# Nanobody design against a Hamiltosporidium HTH cro/C1-type domain-containing protein

Target sequence: MPSDFDTKKVVLTKKIPSKPKEIKEEGETEKDFVGKEIGRIIAVKREEKKMTQKQLATRISKPSSLVSEWEHGIAVYDDKIADKFEKVLGIKIKRSNNRK

Starting nanobody, numbered sequentially along the chain: QVQLVESGGGSVQAGGSLRLSCAASGTTSSIDTLGWFRQAPGKEREGVAALSTLLDTTYYADSVKGRFTVSLDNAKNTVYLQMNSLKPEDTALYYCAATGYALVDPLAPEDYKYWGQGTQVTVSA

Structure prediction before any mutation:
């Protein structure tokens, strides 16, 4: 099901890396974007811990642009990256289809 | 370590009201999210209402929106659930729960670490 951050079809699902959306992904299946809610949780918790985005990026071994994209909700969601934020920040943002 | 104690349960006729209380003690400064959950016989535990102190936000299950209100008294470390317009379907054992995590889904029970013993709410037709 599509949303503002996802498309309906995936013809060769392309993970969007740290970059903004690529035009060539038109007609692809839904993309699962981070979204504003997850982004806000990351940003508020990072600020509570008095960390800059660069410091957080270093802690999770990622570019600071990736942290910015996650906090603005425009990154493509990835469970492995979400796990890194969870461990460093003490938050629960990973999705579970049945909440196992 | 945090302890949670619920009170305020009881029996009421449909259309009535009850207010549940959950007194928190221990290292309560480490808590970000407090939630109310319920479990009816033969059903899974489900989220009813929750409150995040860090995010300053409340959450409600669709089935209780407009009827139930969650609130926090910081001075007493007590969270309340005001339940109005009660229906027989609201009959359940009600639990208070807490966690130090900021949660993307505060109505999901699996991320809560601390749980009370529960208080029974019974709504007669």
């Amino acid at each position: 099901m599509p949303s503002d951050f996802d498309t309906k079809k995936v013809v060769l699902t392309k993970k969007i890396p740290s970059k903004p959306k690529e035009i060539k992904e038109e007609g692809e299946t839904e993309k699962d974007f981070v979204g504003k809610e997850i982004g806000r949780i990351i940003a508020v918790k990072r600020e509570e811990k008095k960390m800059t985005q660069k410091q957080l990026a270093t802690r999770i071994s990622k570019p600071s642009s990736l942290v910015s994209e996650w906090e603005h909700g425009i990154a493509v969601y990835d469970d492995k990256i979400a796990d890194k934020f969870e461990k460093v920040l003490g938050i629960k943002i990973k999705r579970s289809n049945n909440r196992k | 370590q945090v302890q949670l104690v619920e009170s305020g349960g009881g029996s009421v006729q449909a259309g009535g009201s009850l207010r549940l209380s959950c007194a928190a003690s221990g290292t309560t400064s480490s808590i970000d999210t407090l939630g109310w959950f319920r479990q009816a016989p033969g059903k899974e535990r489900e989220g009813v209402a929750a409150l995040s102190t860090l995010l300053d936000t409340t959450y409600y299950a669709d089935s209780v929106k407009g009827r139930f209100t969650v609130s926090l008294d910081n001075a007493k470390n007590t969270v309340y659930l005001q339940m109005n317009s009660l229906k027989p379907e609201d009959t359940a054992l009600y639990y208070c729960a807490a966690t130090g995590y900021a949660l993307v889904d505060p109505l999901a029970p699996e991320d809560y670490k601390y749980w009370g013993q529960g208080t029974q709410v019974t709504v007669s037709a």

Every structure and binding effect described here is predicted by computation rather than measured.

## CDR3 and the target's Lys92

The first variant is Val104→Asp in the nanobody's CDR3. Valine packs against the target's Ile38, Ile41 and Ile93 and shares a backbone hydrogen bond with Lys92. The mutation is predicted to diminish binding. No reliable pose emerges, probably because burying a charge among isoleucines is costly.

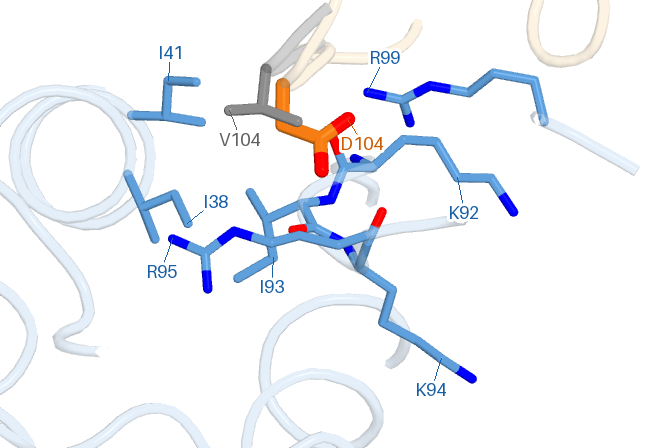
Val104→Asp overlaid on the earlier pose near target Ile38, Ile41 and Ile93, with the old side chain gray, the new one orange and target residues blue. Dashes in these pictures mark polar contacts in a single prediction; the text goes by what most predictions agree on, which may be fewer bonds.

Thr99→Asp changes a CDR3 residue with no consistent target contact. It is expected to hurt, and the nanobody's placement becomes uncertain. The contacts do not explain why.

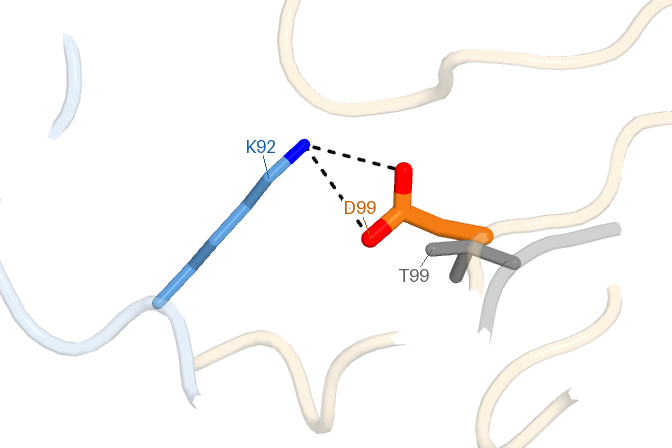
Thr99→Asp, shown with target Lys92.

Asp111→Lys reverses the charge of a CDR3 residue that rests against the target's Lys92. The modelled interaction gets weaker. The complex has no dependable pose, plausibly because the two lysines repel each other.

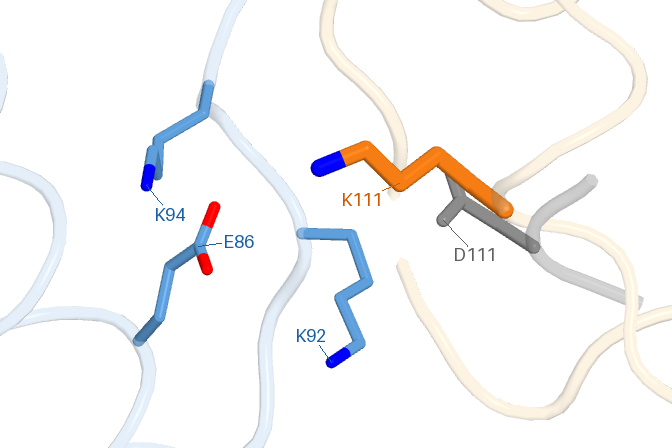
Asp111→Lys with target Glu86, Lys92 and Lys94.

## The Arg40 helix and the Gly90 loop

Leu55→Gln alters CDR2, where leucine lies against the target's Arg40, Ile41 and Val44 and its backbone hydrogen-bonds to Arg40. This variant is predicted to diminish binding. Its position on the target is unresolved, and a polar amide is likely a poor match for this greasy stretch of helix.

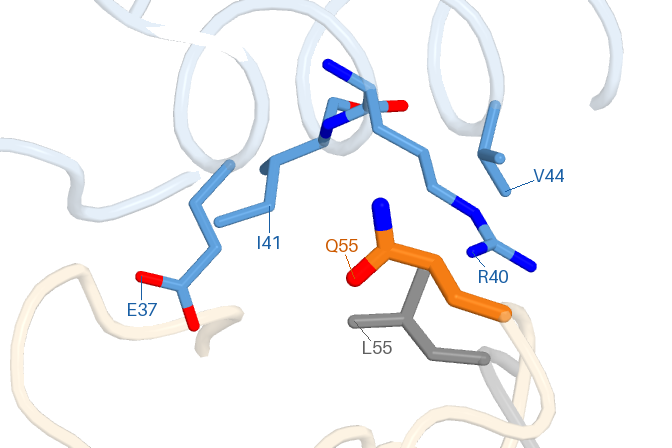
Leu55→Gln with target Arg40, Ile41 and Val44.

Tyr101→Trp enlarges a CDR3 ring that covers the target's Gly90, Ile91 and Lys92. The change is expected to hurt. No clear binding mode remains, perhaps because the wide indole fits badly against this loop.

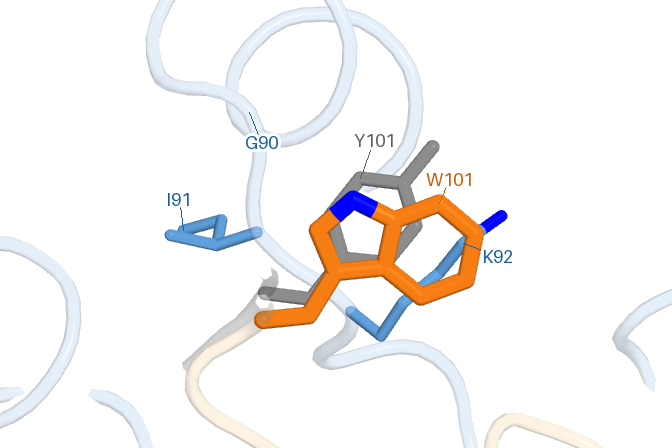
Tyr101→Trp with target Gly90, Ile91 and Lys92.

Tyr101→Lys replaces the same ring with a flexible, charged chain. Predicted binding is about unchanged, so the starting sequence remains the working design. The lysine touches the target's Gly90 and Ile91 but not Lys92, and the nanobody's Val104 loses contact with Ile38. An aromatic ring appears optional here.

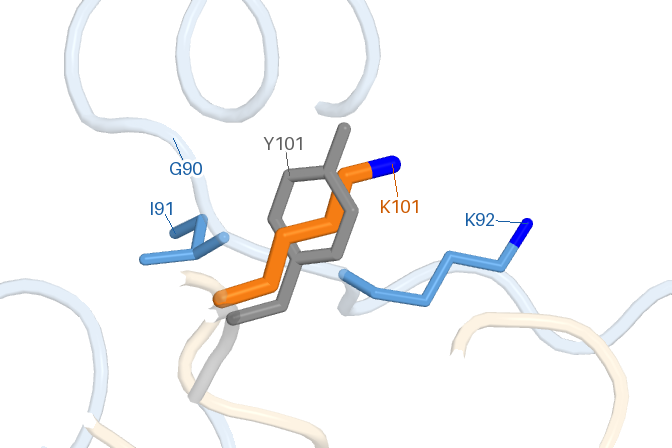
Lys101 in place of tyrosine, near target Gly90, Ile91 and Lys92.

Val104→Leu lengthens the side chain that sits among the target's Ile38, Ile41 and Ile93. This is predicted to boost binding, and the variant becomes the working design. Leucine keeps the same partners and the backbone bond to Lys92. It probably fills the hydrophobic patch more fully, without the charge that aspartate brings.

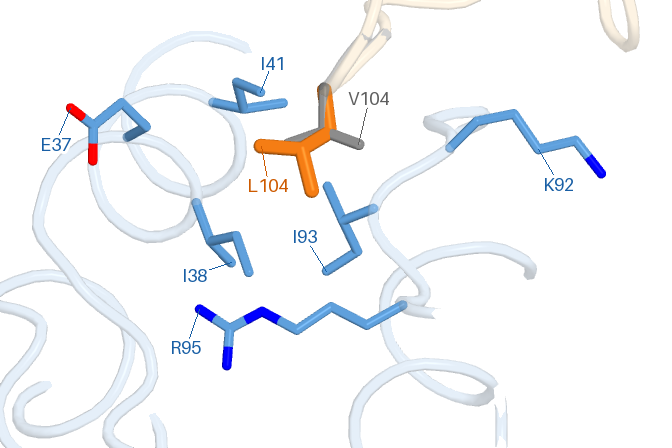
Val104→Leu, with the earlier binder overlaid on the new pose, near target Ile38, Ile41 and Ile93.

Pro106→Phe replaces a CDR3 proline that has no lasting contact with the target. The modelled interaction gets much weaker, and no trustworthy pose is found. Lost contacts cannot account for this, though proline may help hold the loop in shape.

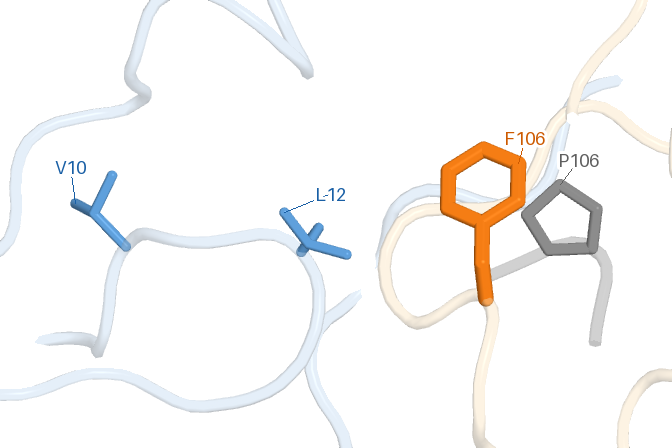
Pro106→Phe, shown with target Val10 and Leu12.

Leu55→Phe puts a ring where leucine meets the target's Arg40, Ile41 and Val44. It is expected to hurt. Phenylalanine touches the same residues, but the pose moves and the backbone hydrogen bond to Arg40 disappears. Taken with the glutamine variant, this suggests that the site needs leucine's shape as well as its hydrophobicity.

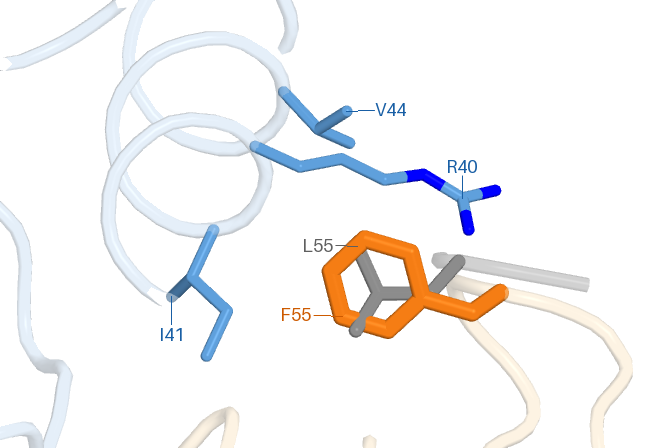
Leu55→Phe with target Arg40, Ile41 and Val44.

## Arg95, Lys45 and the surrounding surface

Asp105→Glu extends an acidic CDR3 residue that makes no stable target contact. The modelled interaction gets stronger, and Glu105 joins Leu104 in the working design. Glutamate packs against the target's Arg95 and Ser96 and hydrogen-bonds to both the side chain and backbone of Ser96. The extra methylene seems to provide the necessary reach.

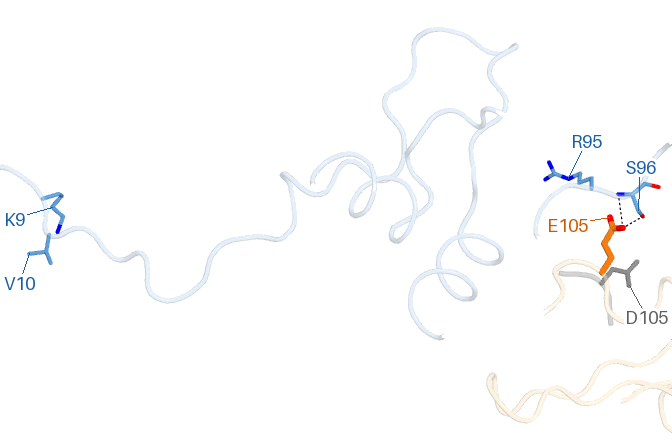
Asp105→Glu with target Arg95 and Ser96.

Tyr101→Phe and Ala102→Pro come together in CDR3. The tyrosine lies along the target's Gly90, Ile91 and Lys92, while the alanine pairs its backbone with that of Lys92. The combination is predicted to diminish binding sharply, leaving the pose undetermined. Proline lacks a backbone NH and could disrupt the pairing, although the two mutations cannot be judged separately.

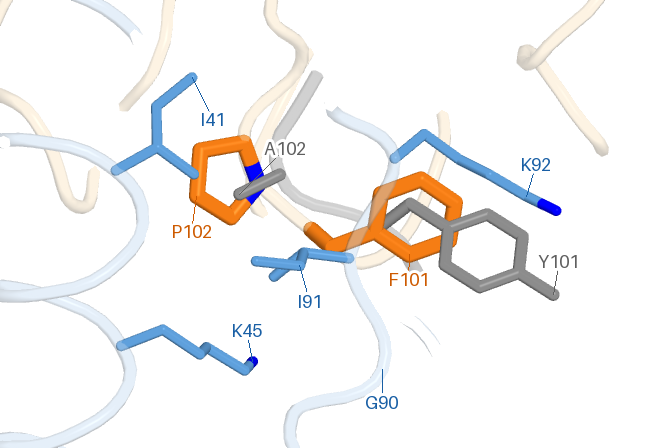
Tyr101→Phe and Ala102→Pro with target Gly90, Ile91 and Lys92.

The next variant combines Leu55→Phe with Asp111→Gln. In the working design, Leu55 packs on the target's Ile41 and Val44 and bonds to Arg40 through its backbone, while Asp111 touches Lys92. The pair is expected to hurt badly, and no convincing arrangement emerges. Phe55 is already unfavorable alone, and removing the acid beside Lys92 may add to the cost.

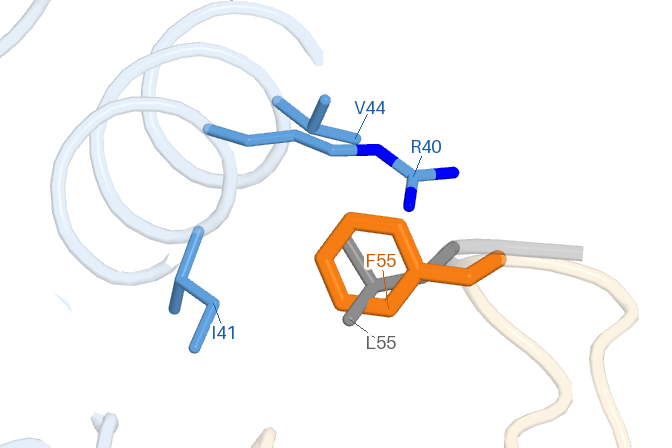
Leu55→Phe beside target Arg40, Ile41 and Val44.

Gly100→Lys and Ala102→Leu both add side-chain bulk to CDR3. Glycine only grazes the target's Lys45 and Gly90, and alanine contributes its backbone bond to Lys92. Together the mutations are predicted to boost binding, and both enter the working design. Leu102 keeps the bond and adds packing on Ile41 and Lys45, while Lys100 merely brushes Gly90. The nanobody's Leu54 loses a contact it has been making with Lys45. The added leucine packing is a plausible cause, but neither mutation is tested alone.

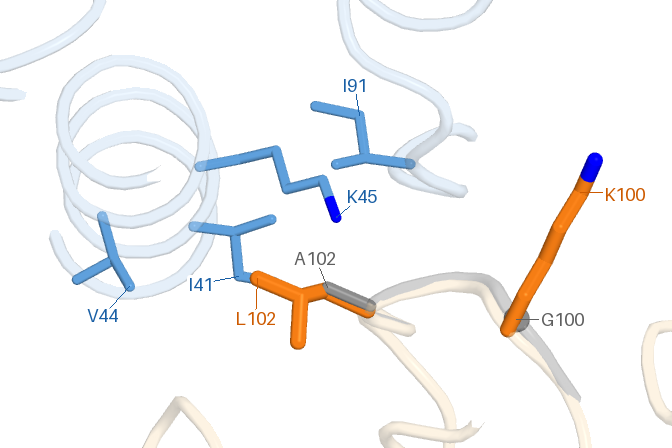
Ala102→Leu and Gly100→Lys with target Ile41, Val44, Lys45 and Ile91.

Leu54→Phe in CDR2 is paired with Leu103→Tyr in CDR3. Leu54 sits against the target's Val44 and Glu48, and Leu103 against Lys92. The modelled interaction becomes far weaker. The nanobody cannot be placed with confidence, and either ring, or both, may be too bulky for its site.

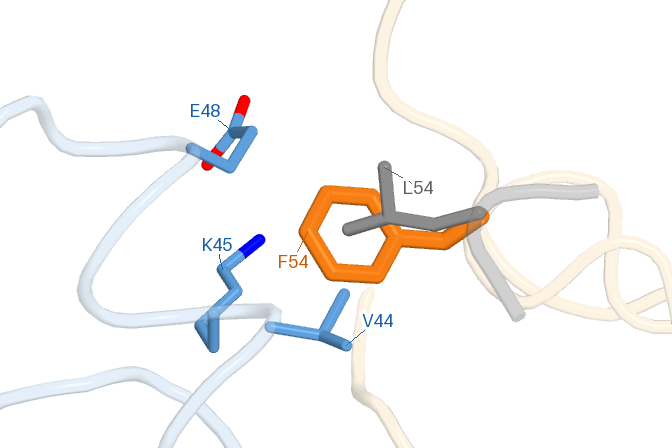
Leu54→Phe overlaid on the earlier pose, near target Val44, Lys45 and Glu48.

## The flanks at Arg40 and Arg95

Thr33→Asn in CDR1 accompanies Thr57→Asp in CDR2. Thr33 has no persistent target contact, and Thr57 just skims the target's Arg40. This variant is expected to help and becomes the working design. Asp57 forms a salt bridge with Arg40, while Asn33 still has no regular partner. The nanobody's Leu102 gains a backbone hydrogen bond with Gly90 and loses its packing on Lys45. The new charge pair is a likely contributor, though an indirect effect of Asn33 cannot be excluded.

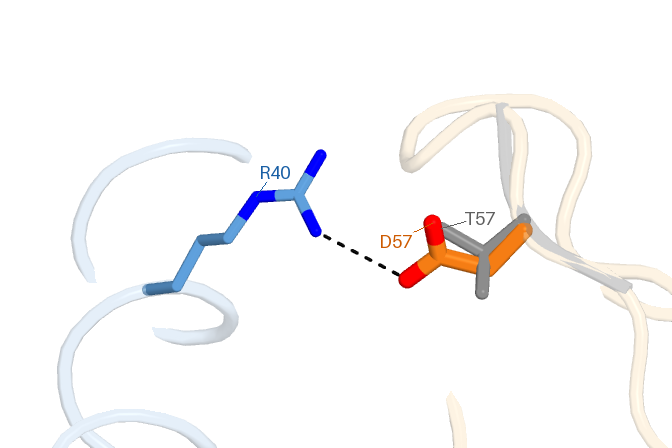
Thr57→Asp with target Arg40.

Leu104→Met and Glu105→Gln change neighboring CDR3 residues. By now Leu104 touches the target's Glu37, Ile38, Ile41, Ile93 and Arg95 and retains its backbone bond to Lys92, while Glu105 packs on Arg95. The pair is predicted to diminish binding greatly and is not kept. Both new residues touch Lys94 instead of Arg95. Met104 keeps leucine's other contacts, and the nanobody's Leu102 regains Lys45. Losing the negative charge near Arg95 or leucine's branched shape could explain the drop, but their effects are not separated.

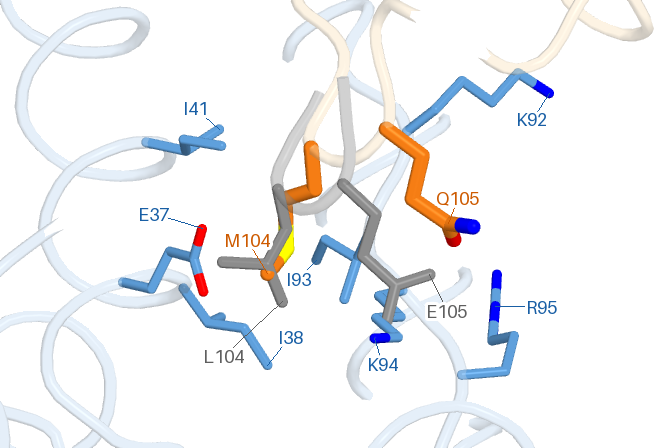
Leu104→Met and Glu105→Gln with target Ile38, Ile41, Ile93, Lys94 and Arg95.

## The complete interface

The best design overall carries Thr33→Asn, Thr57→Asp, Gly100→Lys, Ala102→Leu, Val104→Leu and Asp105→Glu. It is predicted to bind far better than the starting nanobody, and its interface is modelled with confidence.

Final sequence: QVQLVESGGGSVQAGGSLRLSCAASGTTSSIDNLGWFRQAPGKEREGVAALSTLLDDTYYADSVKGRFTVSLDNAKNTVYLQMNSLKPEDTALYYCAATKYLLLEPLAPEDYKYWGQGTQVTVSA

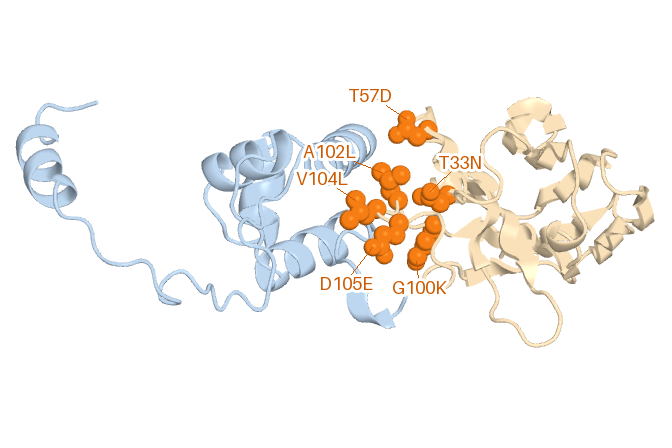
The final complex, with the target pale blue, the nanobody pale orange and side chains that differ from the start as orange spheres.

The predictions favor a CDR3 that pairs its backbone with the target's Gly90 and Lys92 through nanobody positions 102 and 104. Leucine suits both, with Leu104 on the target's Ile38, Ile41 and Ile93 and Leu102 on Ile41. Nanobody Leu103 and Tyr101 lie against Lys92, although lysine does about as well at 101. In CDR2, leucines at 54 and 55 cover the helix at Glu48, Arg40 and Val44.

Around this core, the models favor acidic nanobody residues facing the target's basic ones. Asp57 forms a salt bridge with Arg40, as does the unmutated Asp32 with Lys45, while Glu105 rests on Arg95 and Asp111 on Lys92.

In the nanobody, the predictions argue against aspartate at 99 or 104, glutamine or phenylalanine at 55, tryptophan at 101, lysine at 111, and replacing Pro106 with phenylalanine. Phe101 with Pro102, Phe54 with Tyr103, Phe55 with Gln111, and Met104 with Gln105 are also disfavored as pairs.